Engineer: What is the target, and where does the binder sit on it?

Analyst: The target is the small subunit of exodeoxyribonuclease 7 from a Clostridiales bacterium; this enzyme degrades single-stranded DNA. The site is a helical surface. Its nonpolar part includes Phe14, Leu21, Val25, Tyr42 and Leu49, and around it lie polar and acidic residues such as Glu22, Asn26, Glu29 and Asn53.

Engineer: The binder is a nanobody, and both chains are numbered sequentially from their first residue. These are the starting sequences.

Target sequence: MAEKRKKEPEKMTFEEASARLEEIVNTLETGAEPLDKMLALYEEGTALLRRANALLSDAEARVQKVTPEGETVPFEG

Starting binder sequence: QVQLVESGGGLVQAGDSLRLSCAASGRTSSLKIVAWFRQAPGKEREFVAAILLLYGQTYYADSVRGRFTISKDNAKNTVNLRMNSLKSEDTAIYYCAAANRVVLDIHTLEGKIDYWGQGTQVTVSS

A model of the two together, with the target as the first chain:
């Protein structure tokens, strides 16, 4: 499926940001790209991580308005 | 192939600190995330902390946040868990774990672990 329409991290879902971040990490691990491309990828990964962490923080805040144990604790982070 | 070896476990008093280390050997360049899990007697294994190796981002279970710190030591090629203000509830076997994948949803992390250590016992007496 073609999906190359979302390029901005601030508009990504958690799943989209995670998937793109993993692609970037795998590419950086190979070292196959020119240095300027590698630096740009690293910076993109930083933005994706920031996005994913913001979404986790939002989810955490919503969970904290429910009892702290046993009944509804779907996520800790 | 990766091998993980934990060290630093032992018997301590409540309120003490302890430092666990996880040494990785083998084809470690493929590792993306390292985590600590623990299993107390009669309980299911639970997530404690994780670190995303490239970026240094850390994650903690709520039960340990503020007391435990996960970090990597590039000079020694280890991932460490510093445990402060230990409580009897922290008594467990602590496992080092690692995956070849980036996993940001800690609720799914355990099922995506590729390598497990043998575990090291931590016992906190009151």
């Amino acid at each position: 499926m073609a999906e190359k329409r979302k390029k901005e991290p601030e508009k990504m879902t958690f799943e989209e940001a995670s998937a793109r971040l993993e692609e970037i990490v795998n590419t950086l691990e190979t070292g196959a790209e020119p240095l300027d491309k590698m630096l740009a990828l690293y910076e993109e990964g930083t933005a994706l991580l920031r996005r994913a962490n913001a979404l986790l923080s939002d989810a955490e805040a919503r969970v904290q308005k429910v009892t702290p144990e046993g009944e509804t604790v779907p996520f800790e982070g | 192939q990766v091998q993980l070896v934990e060290s630093g476990g032992g018997l301590v008093q409540a309120g003490d600190s302890l430092r666990l280390s996880c040494a990785a050997s083998g084809r470690t360049s493929s590792l993306k995330i390292v985590a600590w899990f623990r299993q107390a007697p009669g309980k299911e294994r639970e997530f404690v902390a994780a670190i995303l190796l490239l970026y240094g981002q850390t994650y903690y279970a709520d039960s340990v946040r503020g007391r435990f710190t996960i970090s990597k030591d590039n000079a020694k090629n280890t991932v460490n868990l510093r445990m402060n203000s230990l409580k009897s509830e922290d008594t467990a076997i602590y496992y080092c774990a690692a995956a070849n994948r980036v996993v940001l949803d800690i609720h799914t992390l355990e099922g995506k672990i590729d390598y497990w250590g043998q575990g090291t016992q931590v016992t906190v007496s009151s």

How far can the comparisons be trusted?

Analyst: Every structure and every binding outcome here is a computed estimate; none has been measured. In the starting model, three binder loops make most of the contacts. Leu52, Tyr55, Val102 and Leu104 cover nonpolar target residues, while Lys32 pairs with target Glu29 and Arg101 with target Glu22.

Engineer: The first variant changes three neighbors in CDR2: Tyr55Phe, Gly56Glu and Gln57Glu. What happens?

Analyst: It is computed to be favorable, and it becomes the parent sequence. Tyr55 packs against target Leu21, Tyr42, Gly45 and Leu49, and its side chain hydrogen-bonds to the backbone of Tyr42. Phe55 gives up that bond, keeps the packing and adds target Val25. Glu57 retains Gln57's contacts with target Leu49 and Asn53, and residue 56 has no steady contact either way. A purely nonpolar ring may suit this patch, but the three replacements aren't separated.

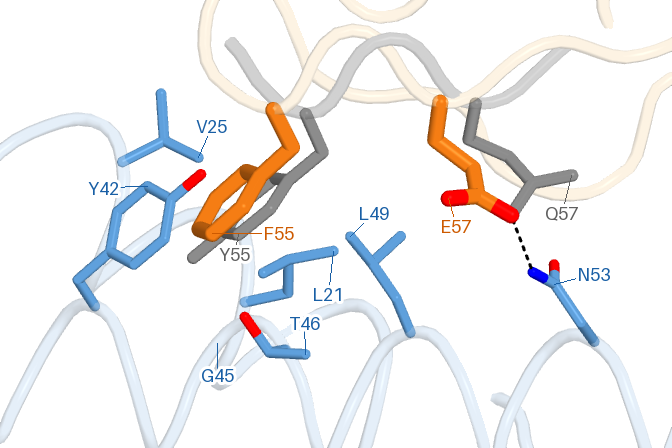
Close-up of Tyr55Phe and Gln57Glu, with the old side chains gray, the new ones orange, and the target's Leu21, Val25, Tyr42, Leu49 and Asn53 blue. These views use one predicted model apiece and draw its polar contacts as dashes; a bond that most other predictions lack is treated as absent in the text.

Engineer: Next is a single replacement in CDR3, Asp105Glu. Does the extra length matter?

Analyst: This one is computed to be unfavorable, so the parent sequence stays. Asp105 packs against target Phe14; Glu105 does too, and also reaches target Leu56. Elsewhere, binder His107 loses its hydrogen bond to target Glu60. The charge is unchanged, so the likelier problem is the longer side chain, though the contacts alone don't settle it.

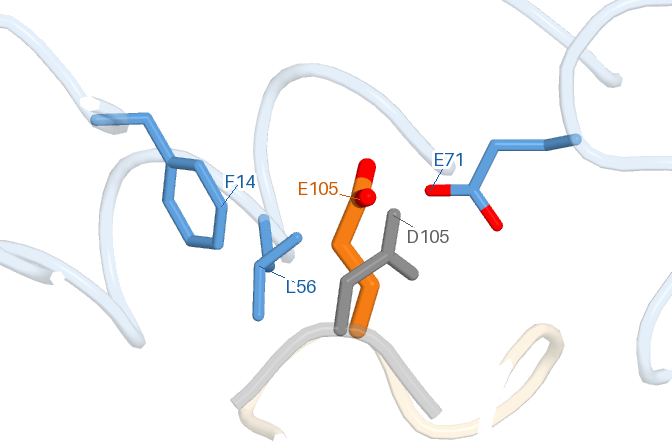
Close-up of Asp105Glu with the target's Phe14, Leu56 and Glu71.

Engineer: What about Ser29Tyr in CDR1, Glu57Asn in CDR2 and Asp105Tyr in CDR3 together?

Analyst: Together they are computed to be strongly unfavorable, and the parent sequence is kept. Residue 29 only grazes target Glu29 before and after. Asn57 still packs on target Leu49 but loses the hydrogen bond to target Asn53, perhaps because its side chain is shorter than Glu57's. Tyr105 touches target Phe14 and Leu56. Binder Tyr59 and Val102 also lose packing, on target Asn53 and Glu22 respectively. The blame can't be divided among the three.

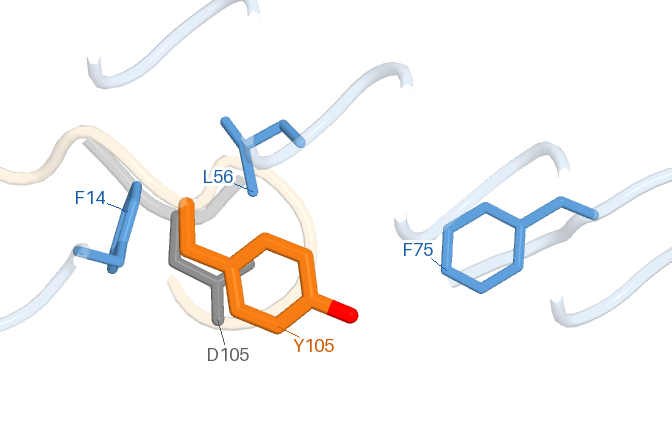
Close-up of Asp105Tyr with the target's Phe14, Leu56 and Phe75.

Engineer: The next variant carries Phe55Gln in CDR2, with Val102His and Leu104Phe in CDR3. How does it fare?

Analyst: A strongly unfavorable result is computed, and the parent sequence doesn't change. The binder settles in a different pose. Gln55 has none of Phe55's steady contacts, plausibly because a polar side chain gains little from a nonpolar patch. His102 meets target Val25, Asn26 and Glu29, with hydrogen bonds to the last two. Phe104 leaves target Phe14 and Ser18 for Glu22 and Val25. These new contacts evidently don't compensate, but no single replacement can be held responsible.

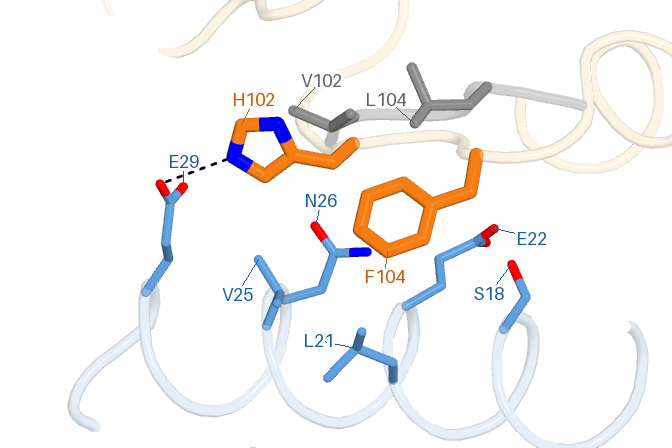
Close-up of Val102His and Leu104Phe, the old binder laid onto the new pose, with the target's Leu21, Glu22, Val25, Asn26 and Glu29.

Engineer: Now Leu52Ile in CDR2 is combined with Leu104Tyr and Asp105Pro in CDR3.

Analyst: That combination is computed to be strongly unfavorable; the parent sequence remains. The model can't place this variant reliably, so its new contacts are unknown. At stake are Leu52's packing on target Leu49, Leu104's on Phe14, Ser18 and Leu21, and Asp105's on Phe14. Proline restricts the backbone, which may disturb the loop, but the other two replacements could contribute as much.

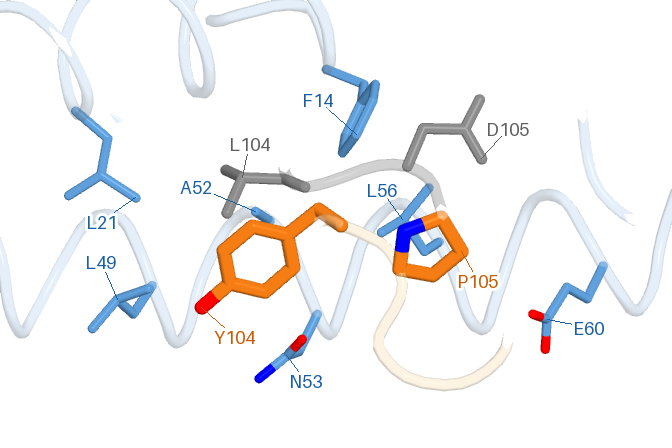
Close-up of Leu104Tyr and Asp105Pro with the target's Phe14, Leu21, Leu49 and Leu56.

Engineer: Suppose Phe55Tyr returns the starting residue, alongside Leu104Val and Asp105Glu.

Analyst: The variant is computed to be strongly unfavorable and is not carried forward. No trustworthy placement emerges. Glu105 alone costs less than this, so the extra loss involves Tyr55, Val104 or the combination. Val104 is smaller than Leu104 and may fill less of the space beside target Phe14, Ser18 and Leu21.

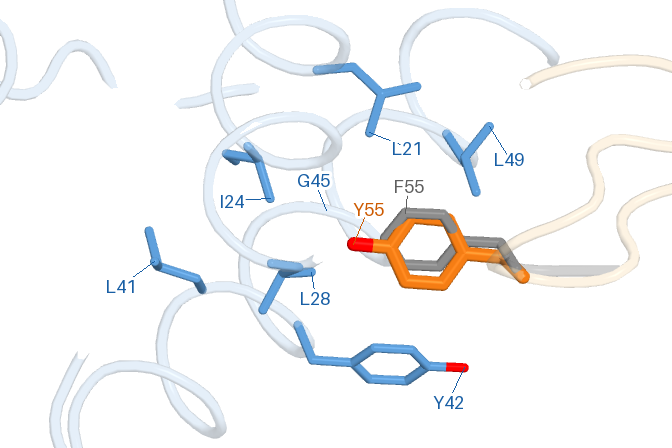
Close-up of Phe55Tyr, the variant laid onto the earlier design's pose, with the target's Leu21, Tyr42, Gly45 and Leu49.

Engineer: The same two CDR3 replacements, Leu104Val and Asp105Glu, now come with Leu54Arg in CDR2. What is the outcome?

Analyst: Strongly unfavorable, by the computation, and the parent sequence stands. Leu54 packs against target Leu28 and Tyr42 in the parent model, whereas the variant has no dependable pose to compare. A charged arginine may be a poor substitute for leucine in that nonpolar contact, though the CDR3 pair clouds the reading.

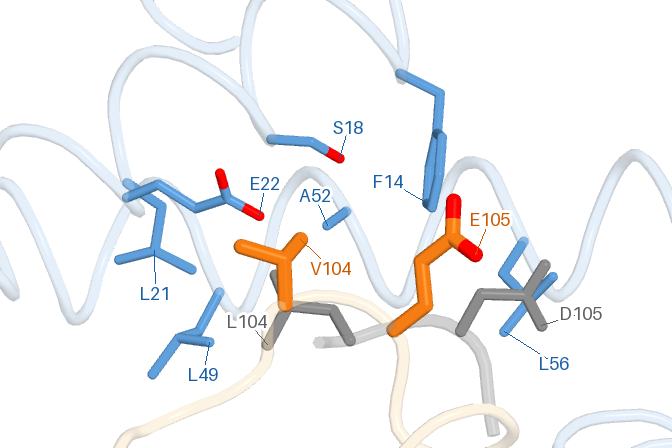
Close-up of Leu104Val and Asp105Glu with the target's Phe14, Ser18, Leu21 and Leu56.

Engineer: Here is a lone CDR3 replacement: Val102Arg. Target Glu22 is close by, so does a positive charge help?

Analyst: No; it is computed to be strongly unfavorable, and Val102 stays in the parent sequence. Valine packs on target Glu22 and Val25, and with arginine the model loses a reliable pose. The likely reason is that a large, charged side chain doesn't fit where a small nonpolar one did. Arg101 already pairs with Glu22.

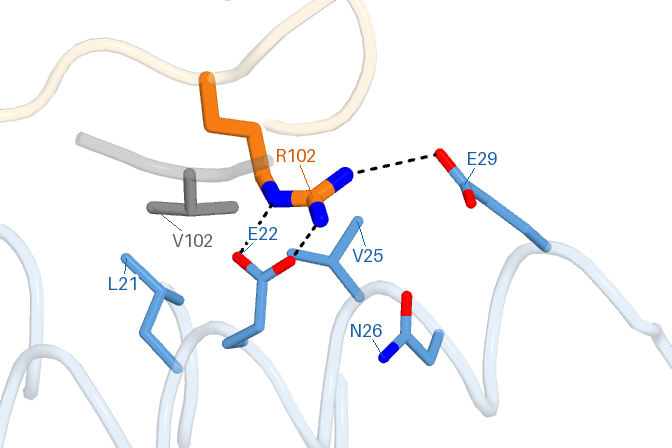
Close-up of Val102Arg with the target's Glu22, Val25, Asn26 and Glu29.

Engineer: In CDR1, how does Lys32Arg compare?

Analyst: It is computed to be neutral, about level with the parent sequence, which is retained. Lys32 packs on target Val25 and Glu29 and forms a salt bridge with Glu29. Arg32 keeps Val25 but exchanges the Glu29 contacts for a hydrogen bond to target Asn26. One polar contact seems to offset the other.

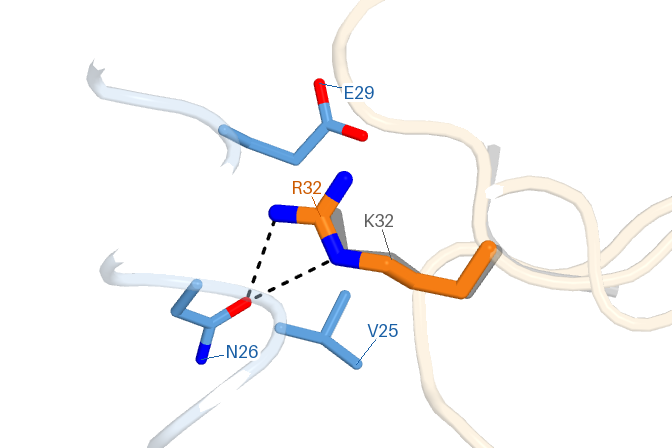
Close-up of Lys32Arg with the target's Val25, Asn26 and Glu29.

Engineer: Position 55 comes up by itself this time, as Phe55Glu.

Analyst: This is computed to be strongly unfavorable, and the parent sequence keeps Phe55. Phenylalanine touches target Leu21, Val25, Tyr42, Gly45 and Leu49; the glutamate variant has no dependable placement. With nothing else altered, the loss belongs to this replacement, and a negative charge in mostly nonpolar surroundings is a reasonable explanation.

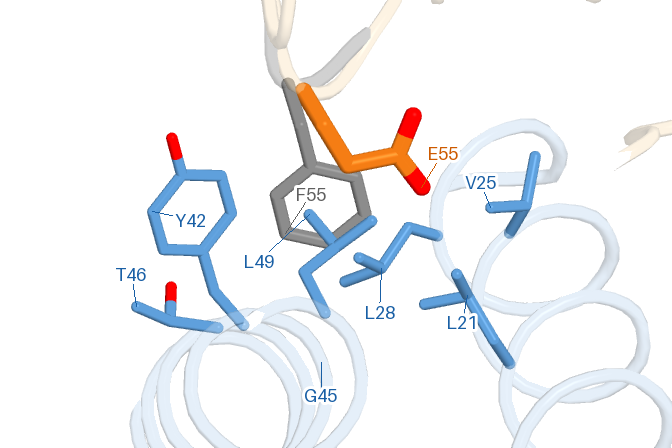
Close-up of Phe55Glu, the variant laid onto the earlier design's pose, with the target's Leu21, Val25, Tyr42 and Leu49.

Engineer: And Phe55Leu with Tyr59Arg, both in CDR2, plus Asp105Glu?

Analyst: The trio is computed to be strongly unfavorable, leaving the parent sequence as it was. Again the pose is unreliable. Leu55 is nonpolar but lacks the aromatic ring, which may matter here. Tyr59 also has something to lose, since it packs on and hydrogen-bonds to target Asn53. Glu105 alone is a milder setback, so it probably isn't the whole cause.

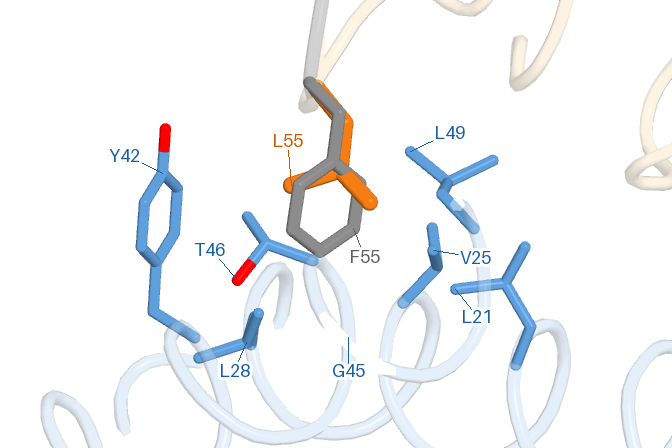
Close-up of Phe55Leu with the target's Leu21, Val25, Tyr42 and Leu49.

Engineer: Two arginines in CDR1, Leu31Arg and Lys32Arg, are joined by Phe55Val. What does that do?

Analyst: It is computed to be strongly unfavorable, and none of it is carried forward. Arg32 alone is neutral, so suspicion falls on Arg31, Val55 or the combination. Leu31 merely skims target Glu29, while Phe55 has five packing partners. Valine is smaller and not aromatic, so it may cover them poorly.

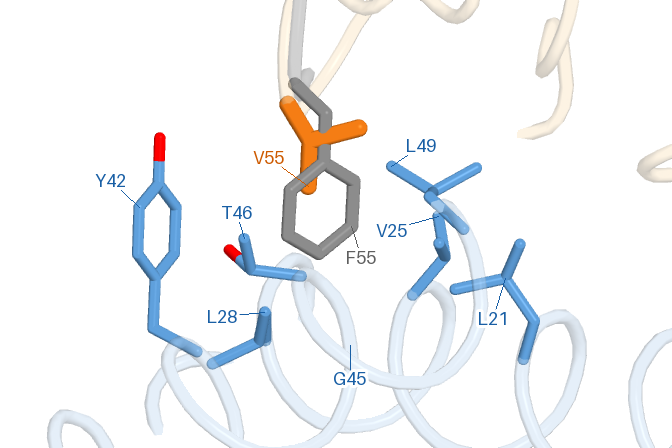
Close-up of Phe55Val with the target's Leu21, Val25, Tyr42 and Leu49.

Engineer: Leu31Phe is next, on its own in CDR1.

Analyst: It is computed to be favorable, and Phe31 enters the parent sequence. Its own contact hardly changes: like Leu31, it just brushes target Glu29. The gains appear elsewhere, with binder Val102 packing on target Leu21 and binder His107 on target Phe75. How residue 31 would cause them isn't evident from the contacts.

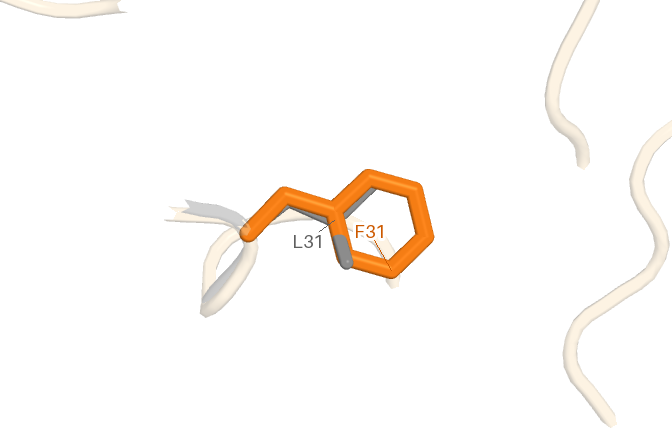
Close-up of Leu31Phe, with no target residue close enough to be drawn.

Engineer: Back in CDR3, does Asp105Leu suit the nonpolar neighbors better?

Analyst: It doesn't appear to; the replacement is computed to be unfavorable, and Asp105 stays in the parent sequence. Asp105 now packs on target Phe14 and Leu56, and Leu105 holds only Phe14. Binder Tyr59 also loses its packing on target Asn53. Since glutamate and leucine both lose ground alone, aspartate's small size may matter more than its charge.

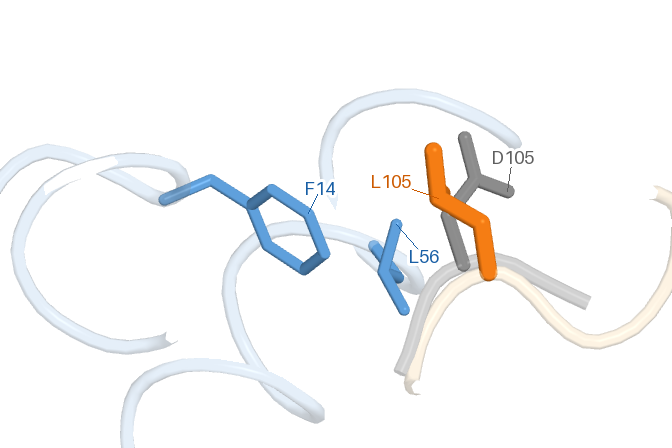
Close-up of Asp105Leu with the target's Phe14 and Leu56.

Engineer: Lys32Arg reappears, now with Thr108Val and Asp114Asn in CDR3.

Analyst: The set is computed to be favorable, and all three replacements join the parent sequence. Arg32 packs on target Val25 and Glu29 and hydrogen-bonds to Asn26, in place of the lysine's salt bridge with Glu29. Residues 108 and 114 have no steady target contact before or after. Binder Leu104 and His107 each lose a packing contact, so the contacts don't clearly account for the gain, and it can't be assigned to one replacement.

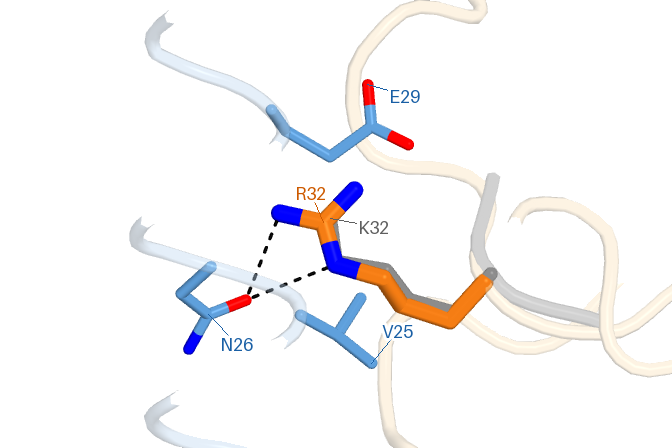
Close-up of Lys32Arg with the target's Val25, Asn26 and Glu29.

Engineer: What follows from changing three CDR2 residues at once: Leu52Met, Leu54Gln and Phe55Leu?

Analyst: A strongly unfavorable outcome is computed, and the parent sequence holds. All three residues pack on the target: Leu52 on Leu49, Leu54 on Val25 and Leu28, and Phe55 on its five partners. The variant's own placement is unreliable. Polar Gln54 may weaken the nonpolar contact, but the shares can't be separated.

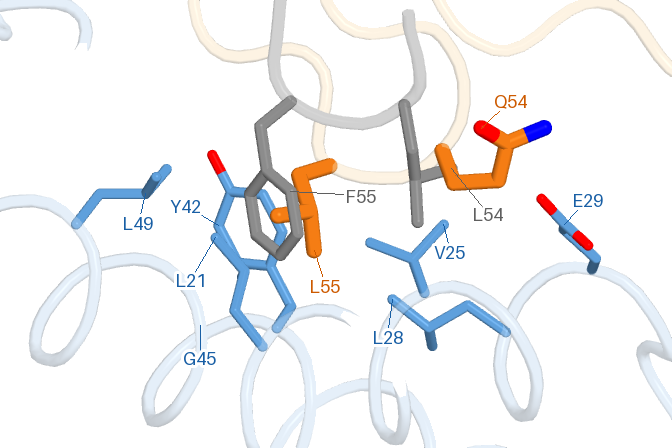
Close-up of Leu54Gln and Phe55Leu with the target's Val25, Leu28, Tyr42 and Leu49.

Engineer: Then Tyr59Asp, Arg101Tyr and Asp105Leu, spanning CDR2 and CDR3?

Analyst: They are computed to be strongly unfavorable, and the parent sequence is unchanged. Leu105 alone does less harm. Arg101 forms a salt bridge with target Glu22, and tyrosine has no positive charge to replace it, which may explain part of the drop. Asp59 could also forfeit Tyr59's contacts with target Asn53, but no reliable pose shows this.

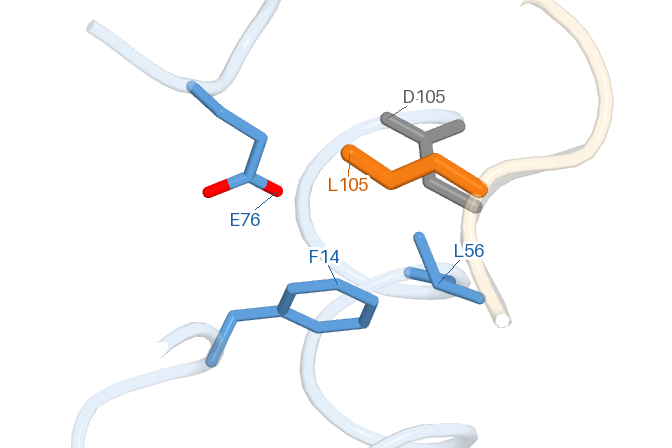
Close-up of Asp105Leu with the target's Phe14, Leu56 and Glu76.

Engineer: One replacement per loop now: Arg32Asn, Leu54Tyr and Leu104Tyr.

Analyst: The variant is computed to be strongly unfavorable, so the parent sequence carries on. It has no dependable pose. Leu104 packs on target Phe14, Leu21 and Leu49, and the bulkier, partly polar tyrosine may not fit there. Asn32 also removes a positive charge near target Glu29, so the cause stays mixed.

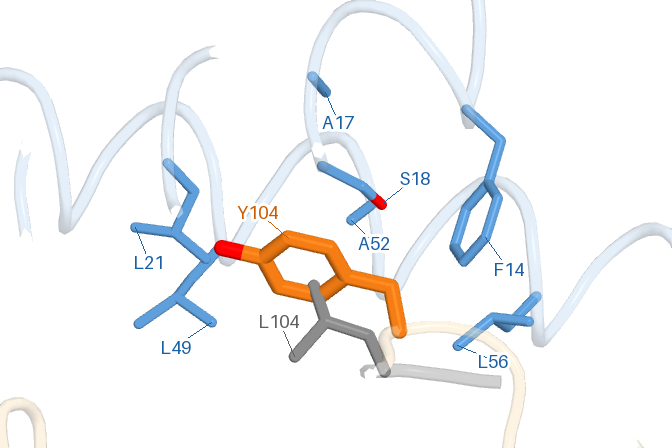
Close-up of Leu104Tyr, the variant laid onto the earlier design's pose, with the target's Phe14, Leu21, Leu49 and Leu56.

Engineer: Phe55Ile tests a nonpolar side chain by itself. Is that enough?

Analyst: Apparently not: it is computed to be strongly unfavorable, and Phe55 remains. Isoleucine is nonpolar but not aromatic, and the model finds no reliable pose for it. As a single replacement, it suggests that the ring itself matters against target Leu21, Val25, Tyr42, Gly45 and Leu49.

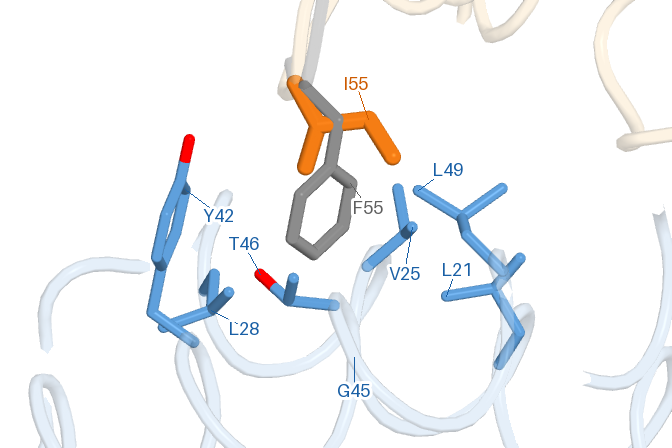
Close-up of Phe55Ile, the variant laid onto the earlier design's pose, with the target's Leu21, Val25, Tyr42 and Leu49.

Engineer: Which sequence is the overall best?

Analyst: It is the parent sequence formed with Arg32, Val108 and Asn114, which also carries Phe31, Phe55, Glu56 and Glu57. It is computed to be strongly favorable relative to the starting design.

Final binder sequence: QVQLVESGGGLVQAGDSLRLSCAASGRTSSFRIVAWFRQAPGKEREFVAAILLLFEETYYADSVRGRFTISKDNAKNTVNLRMNSLKSEDTAIYYCAAANRVVLDIHVLEGKINYWGQGTQVTVSS

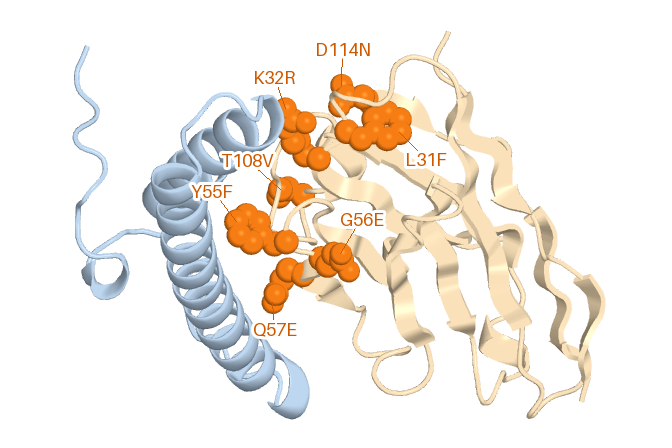
The whole final complex, with the target pale blue, the binder pale orange, and the side chains that differ from the start as orange spheres.

Engineer: So what does this target want from a binder?

Analyst: The predictions favor an aromatic, nonpolar side chain at position 55, facing target Leu21, Val25, Tyr42, Gly45 and Leu49. Phenylalanine is the best found. Glutamate and isoleucine fail alone in the computations, and glutamine, leucine and valine appear only in losing combinations. Tyrosine served in the starting design but also sits in a losing combination.

In CDR3, the predictions favor small, nonpolar Val102 over arginine, and compact Asp105 over glutamate or leucine. Leu104 looks worth keeping against target Phe14, Leu21 and Leu49, although its substitutes were never tried alone. The same doubt covers Leu52, Leu54 and Tyr59.

Around this nonpolar center, charge should match the target. Arg101 pairs with target Glu22, and lysine or arginine at position 32 suits the area around Asn26 and Glu29. Glutamine or glutamate at 57 can hold target Asn53. Phe31 is favored too, for reasons the contacts leave open.

What to avoid, on these predictions, is an acidic or non-aromatic side chain at 55, a large charged one at 102, and a longer one at 105. Changing several contact residues together is also a poor bet: no such combination that altered Leu52, Leu54, Tyr59, Arg101 or Leu104 is computed to be favorable.